User: How does this nanobody sit on its target, (4S)-4-hydroxy-5-phosphonooxypentane-2,3-dione isomerase from Alphaproteobacteria?

Target: MLIQMVNIKVKEGHAAEFLEAFRINYEGTRSEPGNLRFDVLRDPQDENTFLIYEVFRSAEALEDHRRTEHYKECVRIIDPILAGPRTKVYYNAEMADFL

Starting design: EVQLLESGGGLVQPGGSLRLSCAASGFTVSAYLMSWVRQAPGKGPEWVSGILLTAGLKIYADSVQGRFTISRDNSKNTLYLQMNSLRAEDTAVYYCARHKHNGDIDGEGPGPIDSRGQGTLVTVSS

The predicted pose of the binder on its target:
Amino acid sequence: MLIQMVNIKVKEGHAAEFLEAFRINYEGTRSEPGNLRFDVLRDPQDENTFLIYEVFRSAEALEDHRRTEHYKECVRIIDPILAGPRTKVYYNAEMADFL
Amino acid sequence: EVQLLESGGGLVQPGGSLRLSCAASGFTVSAYLMSWVRQAPGKGPEWVSGILLTAGLKIYADSVQGRFTISRDNSKNTLYLQMNSLRAEDTAVYYCARHKHNGDIDGEGPGPIDSRGQGTLVTVSS
């Protein structure tokens, strides 16, 4: 089981476009047998800053997620509206509700 | 003392394969984000692939996705890079690297390297 936290900042005026792309990716990702959590969160003080909190059953499950069409399409849509590159931090799950 | 020793480089034709090895000592490879980084003649360093976490999560640069496979053998404290379908642009010195932090930046790879080896030369030429 592993945790990925993805920090994303979008260009001003593009948050709605970002959220629509992520609605599709969210629905696809939650249908993956290897996904345990996929939360799309927004900074209450910066409407253009988001955190995606993701939990997968295994490293293989996360690799499978990155091969899906809903993941690839989401990345293609959001790339031109990013204010900077996405950053990711990874964790082992030691104590979590989905263990 | 942290040491990383790369091996397995050499001359190979386009379309060929090579397997690189990195013997590590002074630390446990499975406790760190470990990477392969390459530097072509006259160019800056380019991150190639990484492996991290107890689960062995593998991450790849777009330029090598589907052609290269990173792995580790925790019992030998050794990192590997299997390189298939080699191209002329893969010619570089390949370094094994240990990262300070447990994350990456899209298009750039993981953050600061705190240790690396002396490298092994891979030449892809007819």

Advisor: Its CDR3 runs along a target strand and the adjoining loop. With each chain numbered sequentially, binder N102, D104 and D106 pair backbone to backbone with target Y90, K88 and R86. In CDR2, L52, L53 and L57 gather around target Y90. All structures and binding changes here are computed, not measured.

User: Does A31→N in the binder lose or gain affinity?

Advisor: It loses predicted affinity. A31, in CDR1, has no steady target contact, and the mutant cannot be placed reliably, so contacts do not explain the loss.

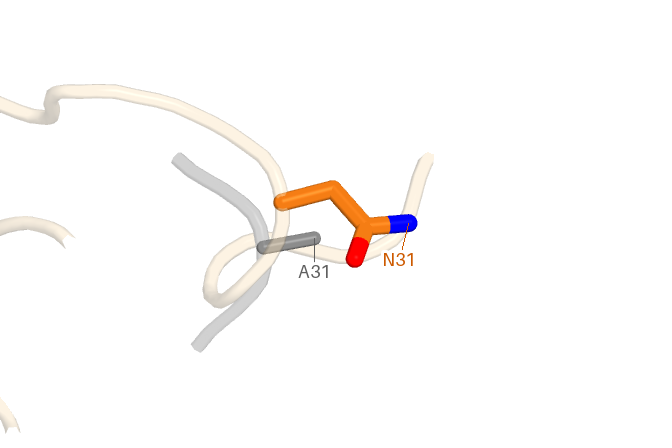
A31→N, with the old side chain gray and the new orange; target residues, blue in other close-ups, are too distant to appear. The close-ups each come from a single predicted structure, whose polar contacts are dashed; the text counts only contacts that most of the models share.

User: How do L53→G and I105→K alter recognition?

Advisor: Predicted recognition worsens. L53 rests against target L2, Y90, Y91 and N92, and I105 against target P85 and T87. The mutant's pose is uncertain, and losing either hydrophobic side chain could be responsible.

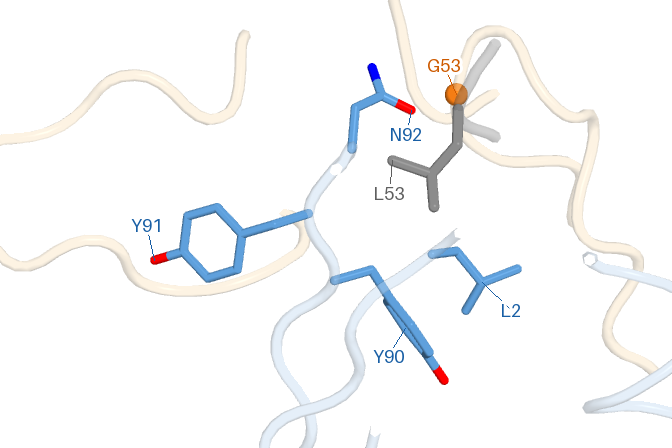
L53→G overlaid on the earlier pose, with target L2, Y90, Y91 and N92.

User: Assume L53→I and I59→E. Is binding predicted to drop?

Advisor: Yes, it is. Isoleucine branches closer to the backbone than leucine, while glutamate puts charge where CDR2's I59 grazes target R66 and Y90. No dependable pose emerges to show what either does.

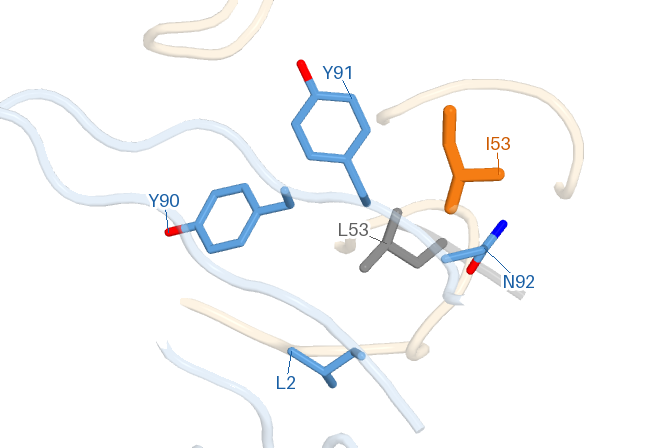
L53→I overlaid on the earlier pose, with target L2, Y90, Y91 and N92.

User: Do A55→T and I59→V lose or gain affinity?

Advisor: They lose predicted affinity. A55, in CDR2, only brushes target L2, A59 and N92, and binder I59 is similarly peripheral. With the mutant's placement unresolved, these light contacts explain little.

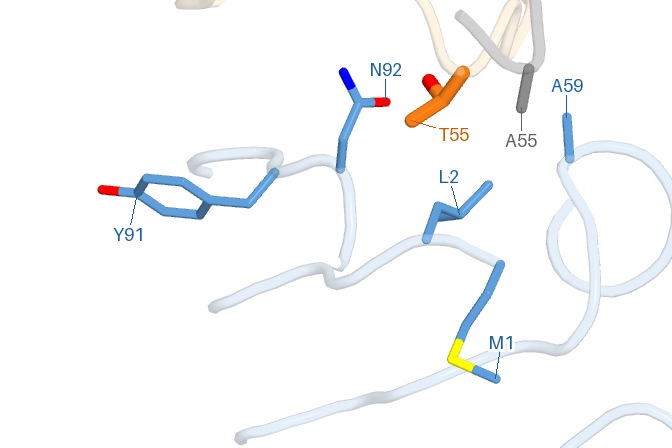
A55→T overlaid on the earlier pose, near target L2, A59 and N92.

User: What do T54→I and I59→V do to recognition?

Advisor: It is predicted to worsen. T54, in CDR2, hydrogen-bonds to target N92, and isoleucine lacks its hydroxyl. The mutant has no reliable pose, and neither substitution can be blamed alone.

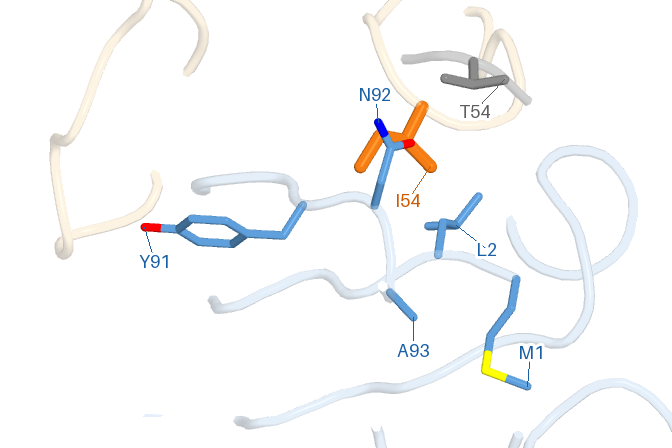
T54→I overlaid on the earlier pose, near target Y91, N92 and A93.

User: Would binding drop with K58→N?

Advisor: Yes, a drop is predicted. K58, in CDR2, lightly touches target E63. Neutral asparagine may forfeit a weak charge attraction, though the mutant's position is uncertain.

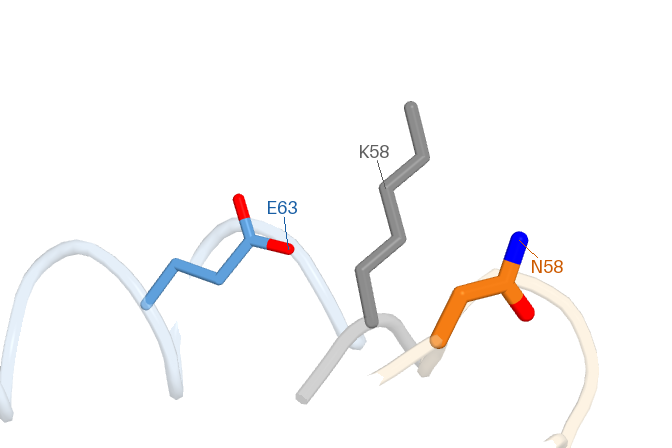
K58→N beside target E63.

User: Does A55→F cost or add affinity?

Advisor: It costs predicted affinity. Alanine's small niche beside target L2, A59 and N92 may not accommodate an aromatic ring, but there is no trustworthy pose to confirm crowding.

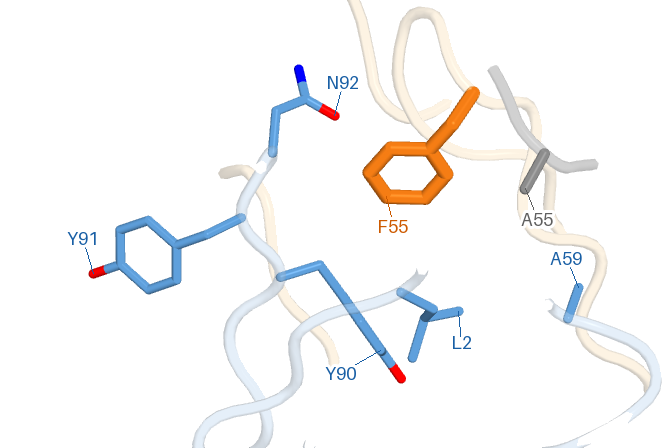
A55→F among target L2, A59, Y90, Y91 and N92.

User: How does recognition respond to G103→D with D106→G?

Advisor: It worsens in the prediction. Glycine removes the carboxylate through which D106 forms salt bridges with target R86 and K88. Aspartate adds charge where G103 skims target K88, V89 and Y90. Either could matter, and the pose is unresolved.

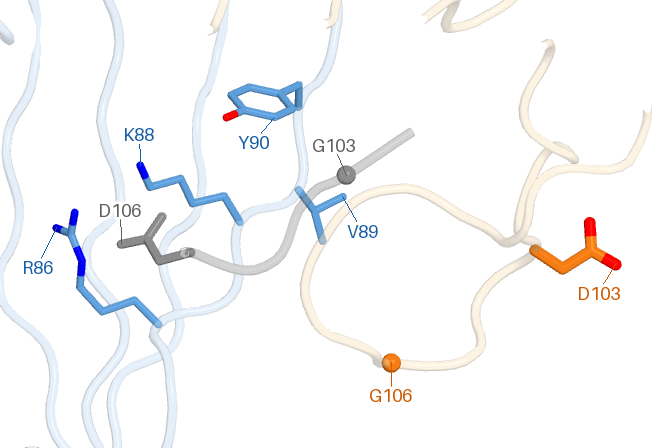
G103→D and D106→G overlaid on the earlier pose, with target R86, K88, V89 and Y90.

User: Suppose T54→V and L57→H. Does binding fall?

Advisor: Yes, it is expected to fall. Valine lacks threonine's hydroxyl, and polar histidine may poorly suit L57's hydrophobic patch of target A59, L62 and Y90. No convincing pose emerges, and the starting design remains the incumbent.

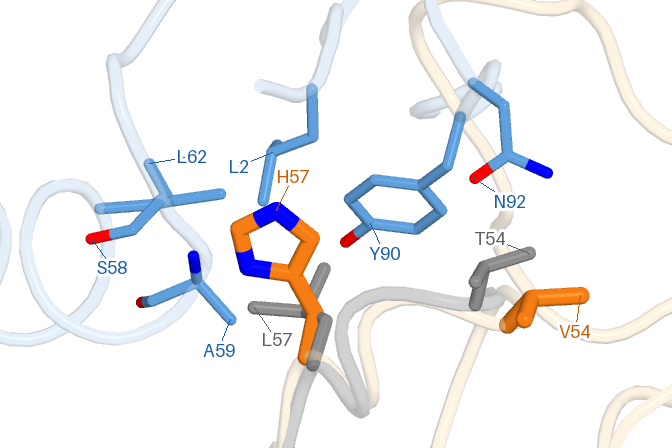
T54→V and L57→H overlaid on the earlier pose, near target A59, L62, Y90 and N92.

User: Does G103→T lose or gain affinity?

Advisor: It gains predicted affinity and becomes the incumbent. Like glycine, threonine makes only glancing contacts, now with target T87, K88 and V89. Binder D104 loses its hydrogen bond and packing with target Y90, and binder I105 its packing on target T87. Contacts thus fail to explain the gain; threonine may favor the extended backbone needed for strand pairing.

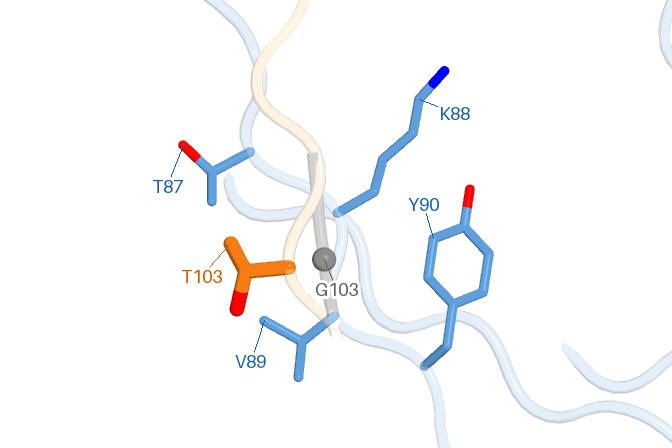
G103→T beside target T87, K88, V89 and Y90.

User: How does T54→S alter this incumbent's recognition?

Advisor: Modelled recognition worsens. Serine keeps a hydroxyl, yet the hydrogen bonds to target N92 fade to a light touch, and binder L53 stops packing against target Y91. Threonine's methyl may help position the loop.

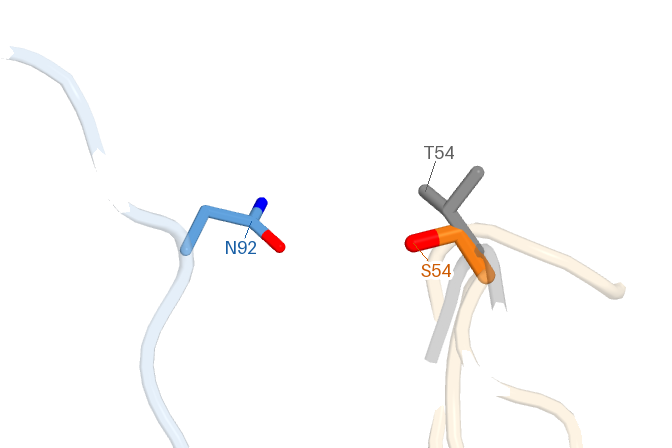
T54→S beside target N92.

User: Assume K58→D and D106→Y. Does binding drop?

Advisor: Yes, it is predicted to drop sharply. Tyrosine cannot replace D106's salt bridges to target R86 and K88, and aspartate may repel target E63. Both are plausible causes, although the mutant cannot be confidently placed.

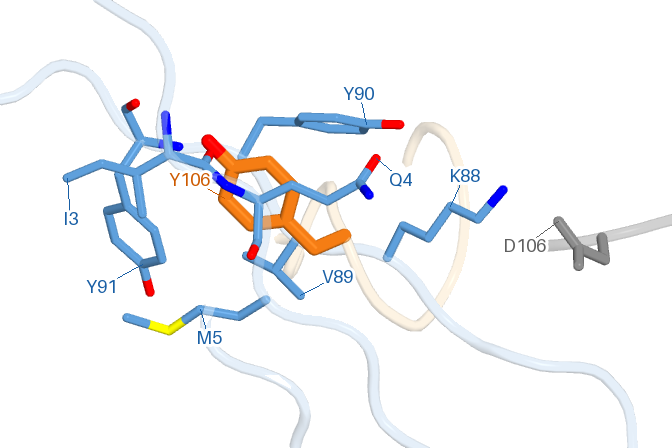
D106→Y overlaid on the earlier pose, near target Q4, K88 and Y90.

User: Is affinity lost or gained with T54→E?

Advisor: Neither: predicted affinity stays about level, and the incumbent stands. Glutamate merely grazes target N92, and binder A55 replaces L53 against target L2. The hydrogen bonds to target N92 therefore look dispensable, and their loss alone cannot explain the serine result.

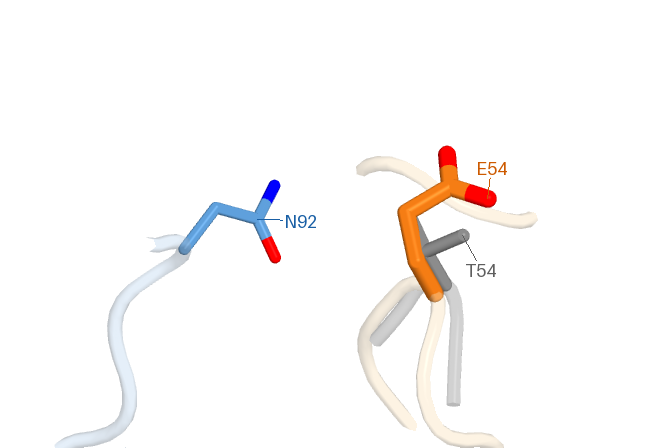
T54→E beside target N92.

User: How do L53→H and D106→G affect recognition?

Advisor: Predicted recognition becomes far worse. The pair makes L53's contact with target Y90 and Y91 more polar and removes D106's charge. No clear pose remains, perhaps because both loops are disturbed at once.

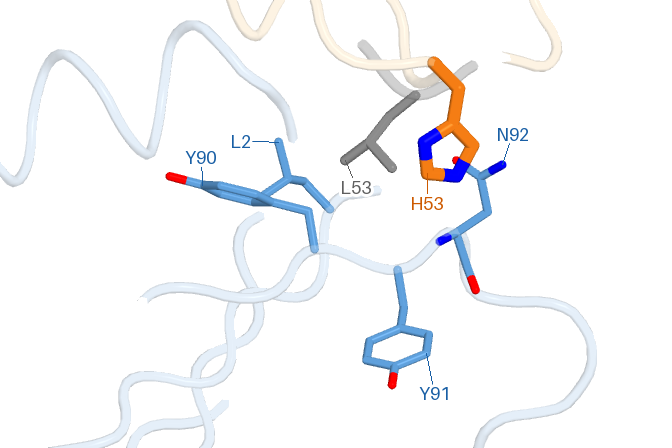
L53→H overlaid on the earlier pose, with target L2, Y90, Y91 and N92.

User: Would N102→Y lower binding?

Advisor: Yes, a large drop is predicted. N102 pairs its backbone with target Y90 and packs against that residue. A bulky ring may disrupt this close approach, though the mutant's arrangement is uncertain.

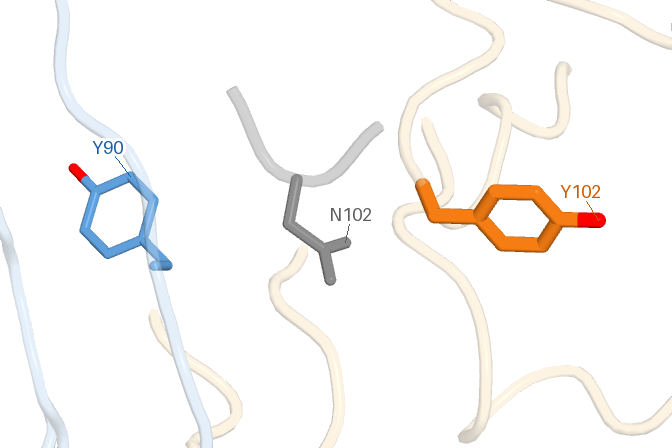
N102→Y overlaid on the earlier pose, with target Y90.

User: Do N102→G and T103→I lose or gain affinity?

Advisor: They lose much predicted affinity. Glycine removes the side chain lying against target Y90 and may loosen the backbone, while isoleucine adds bulk near target V89. Their effects cannot be separated, and no firm pose emerges.

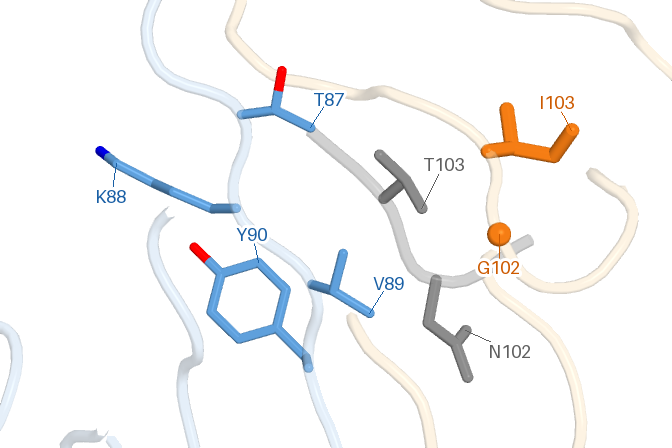
N102→G and T103→I overlaid on the earlier pose, with target T87, K88, V89 and Y90.

User: What does D104→G do to recognition?

Advisor: It is predicted to worsen greatly. The incumbent's D104 holds target K88 through a backbone hydrogen bond. Glycine could also make that bond, yet the mutant has no dependable pose, suggesting that flexibility undermines the pairing.

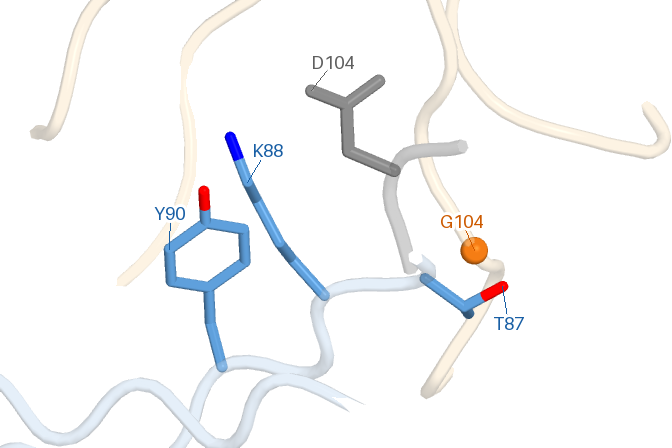
D104→G overlaid on the earlier pose, with target T87, K88 and Y90.

User: Suppose T54→E and D104→V. Is binding predicted to drop?

Advisor: No, it is predicted to rise, and both substitutions enter the incumbent. V104 keeps the backbone bond to target K88 and adds packing against target Y90. E54 has no steady contact, and binder L53 loses its packing on target Y91. Since T54→E alone is about neutral, valine probably supplies the gain, being hydrophobic and well suited to strands.

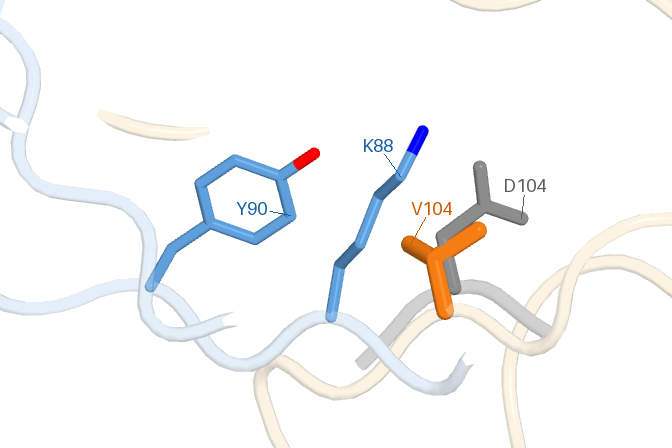
D104→V beside target K88 and Y90.

User: Does L52→V lose or gain affinity?

Advisor: It gains predicted affinity and is kept. Both side chains lie against target Y90, but with valine, binder N102 also packs there and binder A55 replaces L53 against target L2. The shorter side chain may let the loops settle differently.

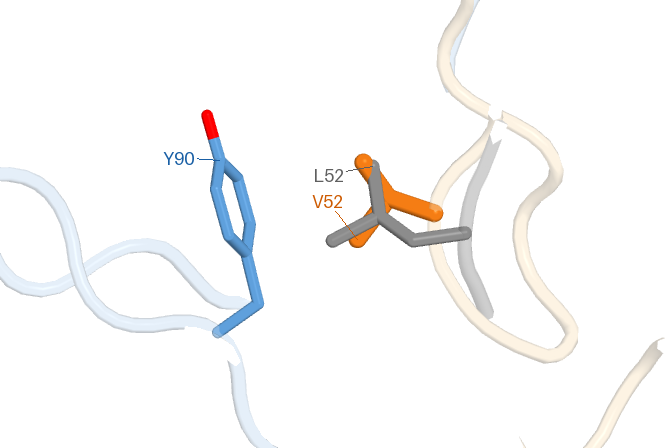
L52→V beside target Y90.

User: Which design comes out best overall?

Advisor: The one carrying L52→V, T54→E, G103→T and D104→V. It is predicted to bind far better than the start, with a confidently modelled interface.

Final design: EVQLLESGGGLVQPGGSLRLSCAASGFTVSAYLMSWVRQAPGKGPEWVSGIVLEAGLKIYADSVQGRFTISRDNSKNTLYLQMNSLRAEDTAVYYCARHKHNTVIDGEGPGPIDSRGQGTLVTVSS

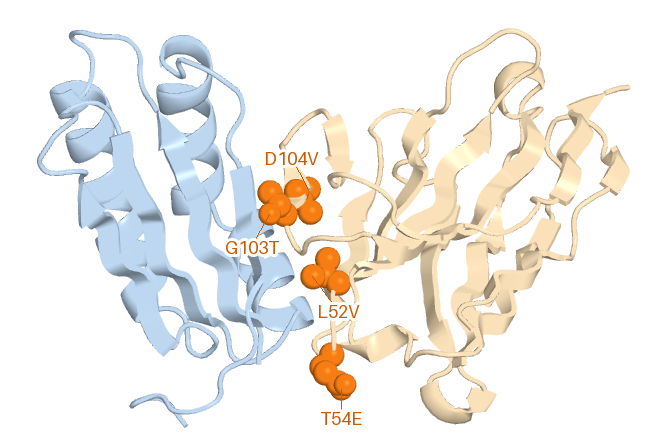
The final complex, with the target pale blue, the binder pale orange and the changed side chains as orange spheres.

User: What does this target want from a binder?

Advisor: The predictions favor an extended CDR3 whose backbone pairs with target R86, K88 and Y90. They favor compact N102, then β-branched T103, V104 and I105, which in the final design meet target V89, Y90 and the P85/T87 pair respectively. Acidic D106 complements target R86 and K88.

In CDR2, they favor aliphatic V52, L53 and L57 around target Y90, with small A55 against target L2 and lysine retained at binder position 58. Position 54 accepts threonine or glutamate better than serine.

They disfavor glycine at binder position 104 and the aromatic rings tried at 55 and 102. Removing D106's charge or making L53 or L57 polar also looks risky, though that evidence comes only from paired substitutions.